The site on this GyrI-like small molecule binding domain-containing protein posed a problem of mixed chemistry. Aromatic side chains and exposed backbone lay along its strands and loops, while acidic and basic residues sat close together, so a binder had to cover nonpolar surface and accommodate both kinds of charge.

Target sequence: MPAKCRVNVCGFDPALVRGYVKTGVRALWWYLPDEIFEEFKVESGDKVKGKLLAVYNADAEKKDVGGEAFEWPTSKETGLAVVLPSETIVEHQLTAFHFLELVIEAIVKADGSVVEVYPGEERMSSKWWPEERMKLTYKVPFAAP

The starting design, an 87-residue minibinder, met the site with two helices: GETREERVRRLLKKFLRKLKAFREFQKEFGKRALKEFREEMKELREELGEITKEEAEEREKEFIKFLRADAARQLLDIYYDFMDKLQ

Backbone model:
């Protein structure tokens, strides 16, 4: 089984940057757990495969997603960030003050090889935001394009 | 194995490295975000005539508050990761 994570969404609020809405390219991401990055030698050009389990908003309100499969690219600039595609952002109305509960199942290396993350054993990753730490002082509503 | 003192030193070194990387990243990210925001406000003000100069200035103040709040949360993520591993 995979690495279980609950990560914060980072980046621009689409409602405040009209240019991103016009291009359809959104700059939202989350950071890989350190141990996953280090142990699996994640590099620019790799992709992270897994399943999205739930989305939490800035009020720590949970919405179950039921295990939606994903394969998301890593950011070239940091190597630690996983970039959220625009269709995922729109589907779940994501902003920089949301949290994603997910499992990382595999790393797809740039050369095409696939490395499974903890096959046969579910592990809690170092990236786990508990609900009591989710209440943030700043909320950003999702704006329609 | 690793002694407690060695573990604390390793975690502290990693934490400080992440803080340095975060500050460098945030400096470049903040510059690009603000540049793009100002370009959008200029379009709305000058080309489309949809907002006044004063409205653009107010929206910029809110955008800077957003960037600061986003940076603070990212910093808290780094800090909580370090503190949780010390336990």
């Amino acid at each position: 089984m995979p690495a279980k994570c609950r990560v914060n969404v980072c980046g621009f609020d689409p409602a405040l940057v009209r240019g991103y809405v016009k291009t359809g390219v959104r700059a939202l991401w989350w950071y890989l757990p350190d141990e996953i990055f280090e142990e699996f030698k994640v590099e620019s050009g790799d992709k992270v495969k897994g399943k999205l389990l739930a989305v939490y908003n800035a009020d720590a309100e949970k919405k179950d997603v039921g295990g939606e499969a994903f394969e998301w690219p890593t950011s070239k600039e940091t190597g630690l960030a996983v970039v959220l595609p625009s269709e995922t952002i729109v589907e779940h109305q994501l902003t920089a003050f949301h949290f994603l509960e997910l499992v990382i199942e595999a790393i797809v290396k740039a050369d095409g090889s696939v490395v499974e993350v903890y096959p046969g054993e579910e592990r809690m990753s170092s990236k786990w935001w508990p609900e009591e730490r989710m209440k943030l002082t700043y909320k950003v509503p999702f704006a329609a394009p | 194995g690793e002694t407690r003192e060695e573990r604390v030193r390793r975690l502290l070194k990693k934490f400080l490295r992440k803080l340095k990387a975060f500050r460098e990243f945030q400096k470049e990210f903040g510059k690009r975000a603000l540049k793009e925001f100002r370009e959008e406000m200029k379009e709305l003000r000058e080309e489309l005539g949809e907002i006044t100069k004063e409205e653009a200035e107010e929206r910029e103040k809110e955008f800077i508050k957003f960037l600061r709040a986003d940076a603070a949360r990212q910093l808290l993520d780094i800090y909580y990761d370090f503190m949780d591993k010390l336990q």

All structures and outcomes described here were predicted computationally, and none was measured.

## Trial 1

All told, the Lys18Pro/Glu40Met/Phe66Tyr variant was predicted to bind more weakly than the starting design, which remained the parent sequence. In helix 1, Lys18 and Glu40 had formed salt bridges with target Asp34 and Arg18, while Phe66 in helix 2 had nestled against target Phe12 and Phe97. The variant could not be placed reliably, leaving lost charges, a helix-distorting proline and a buried hydroxyl as possible causes.

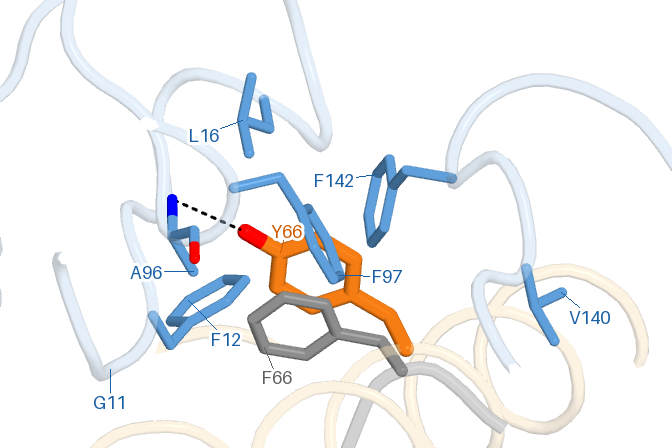
Phe66Tyr (old side chain gray, new orange) is shown near target Phe12, Leu16 and Phe97 (blue). In every panel, a dashed line is a polar contact in that particular model; some don't hold up in repeat predictions, and the text doesn't count them.

## Trial 2

With Tyr80Glu, predicted binding deteriorated relative to the parent sequence. The helix 2 tyrosine had rested against target Trp129 and Arg133, and the variant yielded no dependable binding geometry. Although glutamate can pair with arginine, a carboxylate was probably a poor cover for the tryptophan ring.

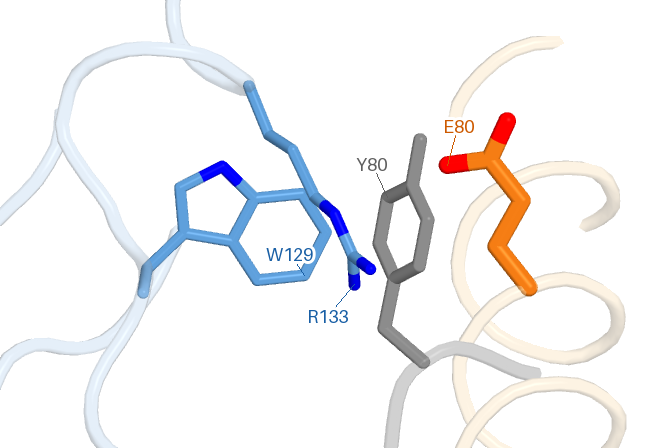
Tyr80Glu is shown beside target Trp129 and Arg133.

## Trial 3

Our model suggested that Asp70Gln/Asp81Glu enhanced recognition of the target, and both helix 2 substitutions were carried forward. Gln70 kept the hydrogen bond to the target's Gly11 backbone and added packing against its Cys10 and Gly11. Asp81 had sat near the like charge of target Asp34, whereas the longer Glu81 hydrogen-bonded to that residue's backbone and to target Ser126, and formed a salt bridge with target Lys127.

These gains apparently outweighed Glu81's proximity to target Glu35 and a lost salt bridge between binder Asp84 and target Arg133, though neither substitution could be credited alone.

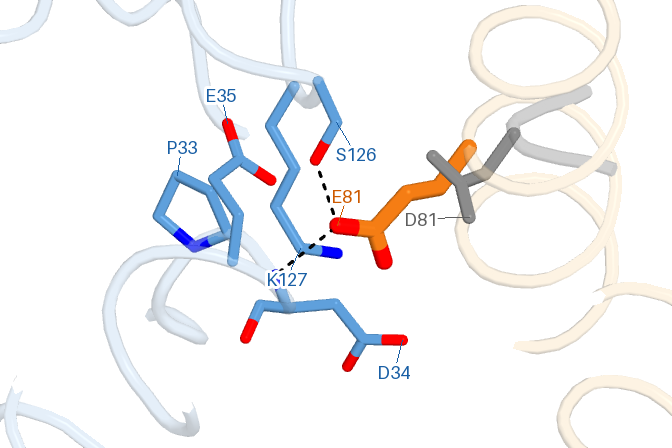
Asp81Glu is shown among target Asp34, Glu35, Ser126 and Lys127.

## Trial 4

The Arg32Thr/Glu81His variant was expected to bind far more weakly than the new parent sequence. Arg32 in helix 1 had only grazed target Glu77, while Glu81 had linked target Asp34, Ser126 and Lys127. Losing that carboxylate seemed the likelier cause, but there was no trustworthy model of the complex to check.

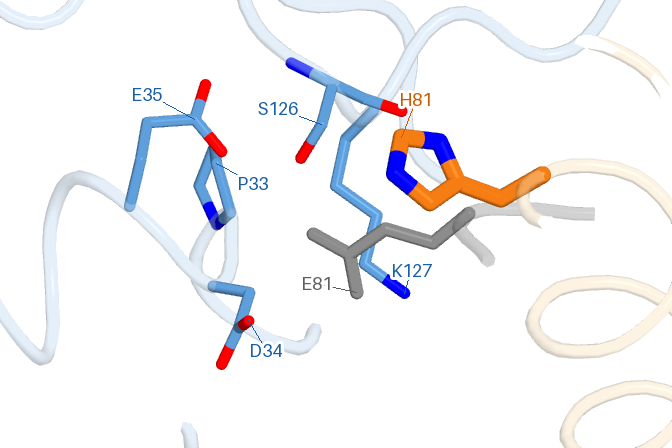
Glu81His is shown with target Asp34, Ser126 and Lys127.

## Trial 5

For Lys18Ser/Leu67Phe/Gln70Glu, computed binding deteriorated sharply, and the bound arrangement was uncertain. Serine could not reproduce Lys18's salt bridge with target Asp34, and Glu70 would have restored a negative charge beside the target's Gly11 backbone. Leu67 in helix 2 had made no lasting target contact, though a bulkier ring there might also have interfered.

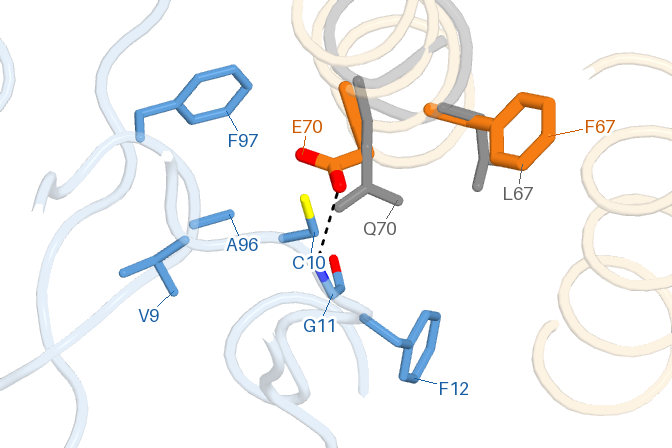
Gln70Glu and Leu67Phe are shown near target Cys10, Gly11, Phe12 and Phe97.

## Trial 6

Modelling indicated that Lys14Phe/Phe29Leu, both in helix 1, hindered recognition. Phe14 lay against target Glu38 where lysine had made a salt bridge, and Leu29 reached target Phe12 but no longer target Trp29. Either loss could have outweighed the gains elsewhere, which included a hydrogen bond from binder Glu36 to target Tyr20.

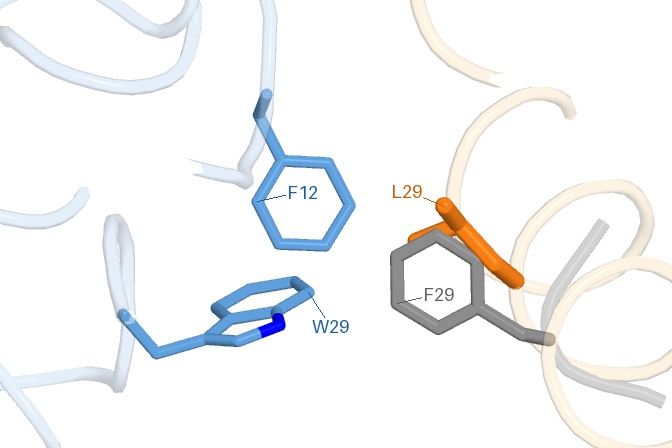
Phe29Leu is shown beside target Phe12 and Trp29.

## Trial 7

Overall, the Arg32Gln/Phe66Tyr/Asp77Glu variant was predicted to bind far more weakly, and it could not be positioned with confidence. Asp77 in helix 2 had paired with target Lys127 and hydrogen-bonded to target Trp129, a geometry that a longer side chain might have upset. Tyr66 again brought a hydroxyl to a largely nonpolar patch, while Arg32 had little contact to lose. Their effects could not be separated.

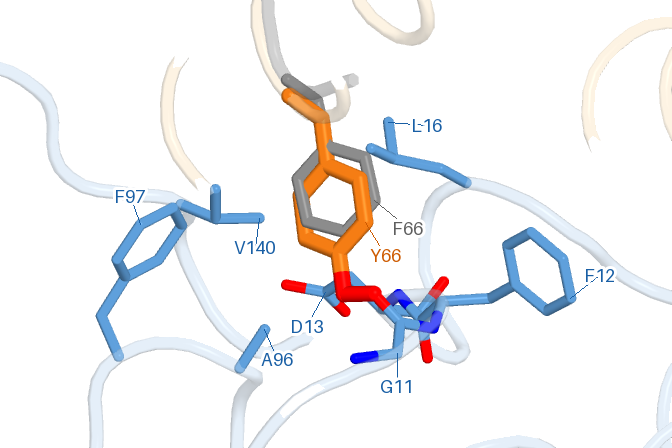
Phe66Tyr is shown among target Phe12, Ala96, Phe97 and Val140.

## Trial 8

With Glu36Leu, predicted binding persisted essentially unchanged, so the parent sequence stayed. The helix 1 glutamate had just brushed target Phe12, and leucine settled against target Tyr20 instead. That added nonpolar contact appeared to be worth little.

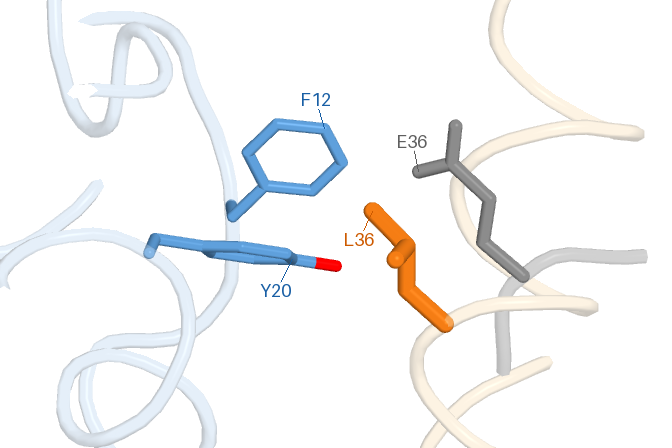
Glu36Leu is shown near target Phe12 and Tyr20.

## Trial 9

Our model suggested that Lys18Arg/Phe25Arg/Tyr80Leu enhanced recognition, and this variant became the parent sequence. In helix 1, Arg25 hydrogen-bonded to the backbone of target Thr78, a residue that phenylalanine had simply leaned on. Leu80 preserved the packing against target Trp129 and Arg133, implying that nonpolar bulk sufficed there without a ring.

Binder Arg18 gave up the salt bridge to target Asp34 and approached the like charge of target Lys127, so it may have been carried along by its companions.

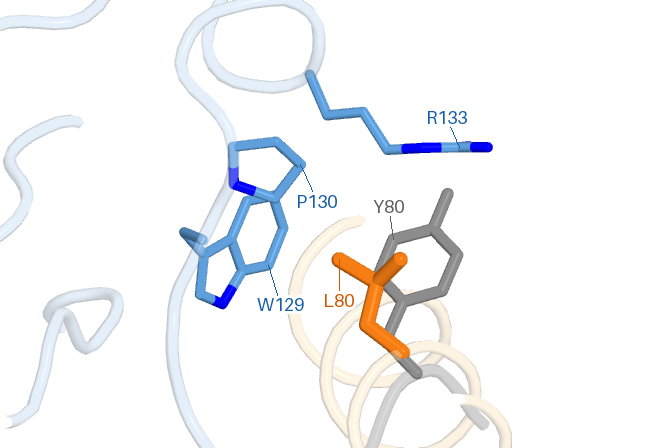
Tyr80Leu is shown with target Trp129, Pro130 and Arg133.

## Trial 10

The Lys14Glu/Leu76Ala variant was computed to bind more weakly. Lys14 had formed salt bridges with target Asp34 and Glu38, and glutamate replaced both with a like-charge approach to that aspartate. In helix 2, Ala76 still touched target Trp129 but lacked leucine's reach to target Arg133. Repulsion and reduced packing were both plausible costs.

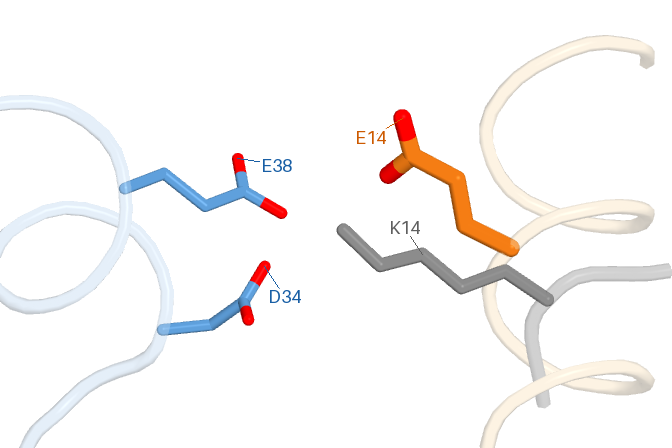
Lys14Glu is shown beside target Asp34 and Glu38.

## Trial 11

For Glu40Phe/Arg73Leu/Asp84Asn, predicted binding improved relative to the parent sequence, and all three were kept. Phe40 exchanged a salt bridge with target Arg18 for packing against target Ala15 and Leu16. In helix 2, Leu73 lost arginine's contact with target Phe99 and its hydrogen bond to the target's Met134 backbone, but gained target Phe97 while retaining target Asn8, Trp129 and Leu136. Asn84 added a hydrogen bond to the target's Ser126 backbone.

Neutral side chains seemed to suit these surfaces collectively, although no single contribution was isolated.

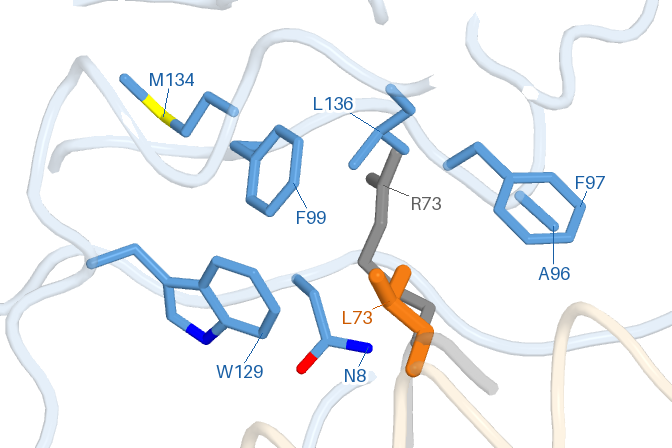
Arg73Leu is shown among target Asn8, Phe97, Phe99, Trp129 and Leu136.

## Trial 12

In the model, Lys65Arg did not appreciably affect recognition, and it was not adopted. Both side chains merely skimmed target Tyr138 from helix 2, consistent with a conservative exchange at the rim. Binder Gln74 lost a hydrogen bond to target Asn8 without evident cost.

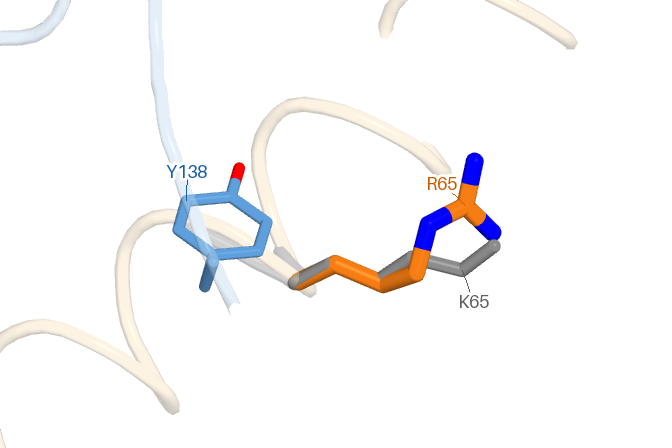
Lys65Arg is shown beside target Tyr138.

## Trial 13

All told, the Arg17His variant was expected to bind about as well as the parent sequence, which was retained. Arg17 in helix 1 had scarcely reached target Glu38, and histidine made no persistent contact, so there was probably little to lose.

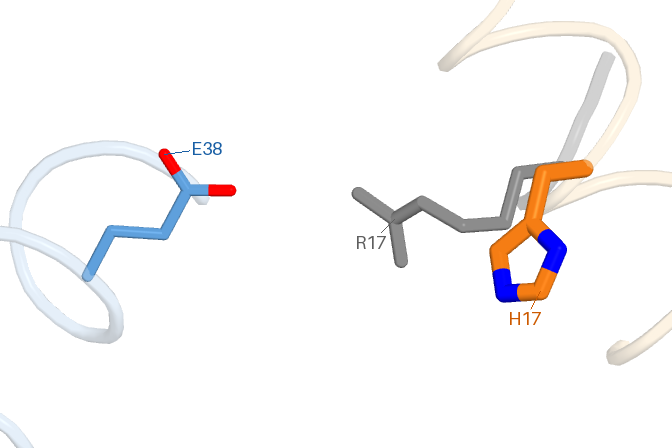
Arg17His is shown near target Glu38.

## Trial 14

With Phe63Val, modelled binding improved, and valine entered the parent sequence. Both the old and new helix 2 side chains lay against target Asp13, and binder Gln74 lost its hydrogen bond to target Asn8. The gain belonged to this substitution alone, but the contacts did not explain it.

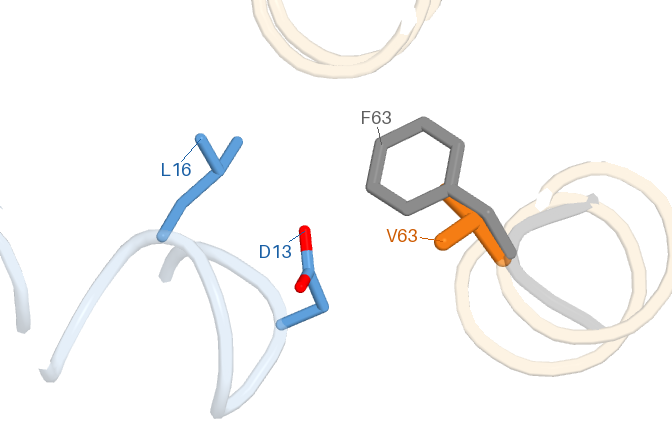
Phe63Val is shown with target Asp13 and Leu16.

## Trial 15

Our model suggested that Phe37Tyr/Gln74Asn/Glu81Asp hindered recognition. Tyr37 in helix 1 kept the contacts with target Asp13 and Leu16, while Asn74 in helix 2 traded packing against target Cys10 for a hydrogen bond to target Asn8. Asp81 still held target Ser126 and Lys127 but no longer reached target Asp34. Either shortened side chain could have been responsible, and the added hydroxyl could not be excluded.

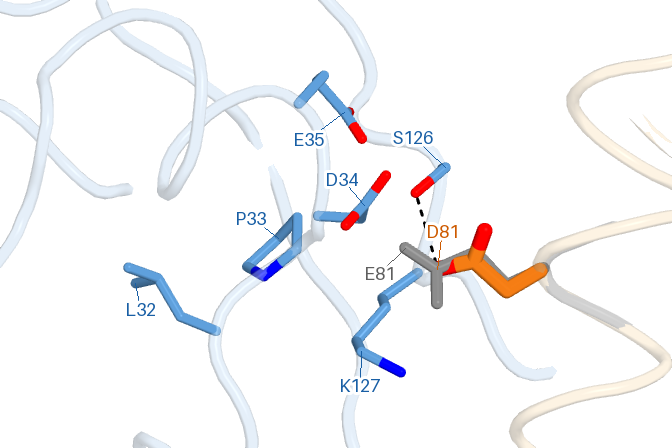
Glu81Asp is shown among target Asp34, Glu35, Ser126 and Lys127.

## Trial 16

The Lys65Ile/Gln74Met variant was predicted to bind far more weakly. Ile65 met target Tyr138 more fully than lysine had, and Met74 kept target Cys10 while adding target Tyr31. However, binder Arg25 lost both its contact with that tyrosine and its hydrogen bond to target Thr78, and binder Phe37 parted from target Asp13. Methionine may have displaced the arginine, buying local packing at the other helix's expense.

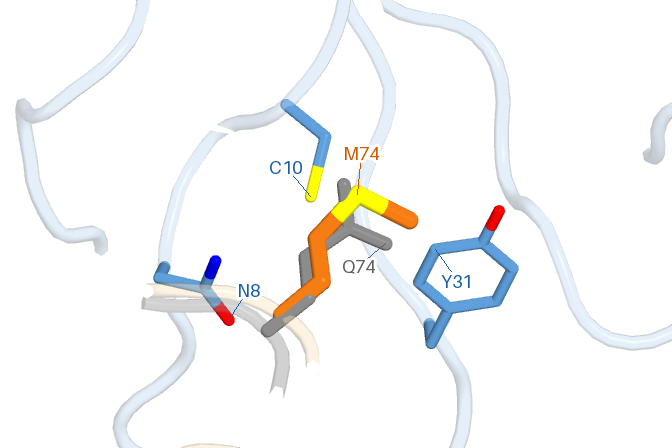
Gln74Met is shown beside target Asn8, Cys10 and Tyr31.

## The resulting design

The best design came from trial 14 and carried Lys18Arg/Phe25Arg/Glu40Phe/Phe63Val/Asp70Gln/Arg73Leu/Tyr80Leu/Asp81Glu/Asp84Asn. It was predicted to bind far better than the starting design, through a confidently modelled interface.

Final sequence: GETREERVRRLLKKFLRRLKAFRERQKEFGKRALKEFREFMKELREELGEITKEEAEEREKEVIKFLRAQAALQLLDIYLEFMNKLQ

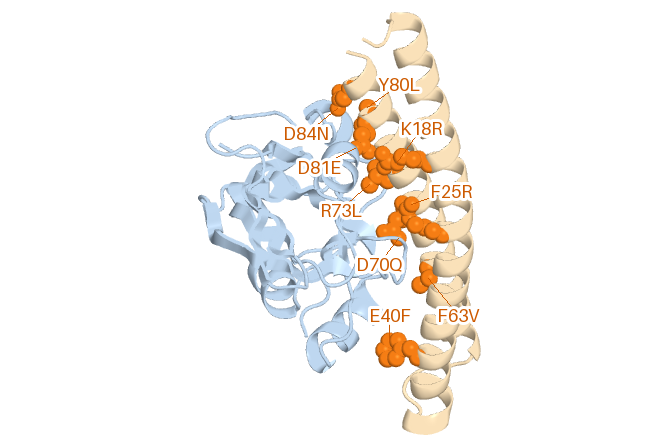
The whole final complex is shown with the target pale blue, the binder pale orange and side chains differing from the start as orange spheres.

## What the predictions favored

The predictions favored nonpolar cover for the target's aromatic surface: binder Phe29 and Phe66 around target Phe12, and binder Leu73, Leu76 and Leu80 along target Trp129. Binder Phe37 and Phe40 covered target Leu16, and valine was preferred to phenylalanine at binder position 63.

The favored polar side chains combined suitable charge with reach. Binder Lys14 faced target Asp34 and Glu38, while binder Asp77 and Glu81 paired with target Lys127, the glutamate also spanning to the target's Asp34 backbone. Binder Arg25, Gln70 and Asn84 hydrogen-bonded to the backbone of target loops.

Substitutions at binder positions 17, 36 and 65, when tried alone, changed little. The clearest thing to avoid was a carboxylate at binder position 80. With less certainty, because they came in combinations, the predictions also disfavored losing the binder's positive charge at 14, proline at 18, leucine at 29, tyrosine at 66, an acid at 70, and the replacements tried for Gln74, Leu76, Asp77 and Glu81.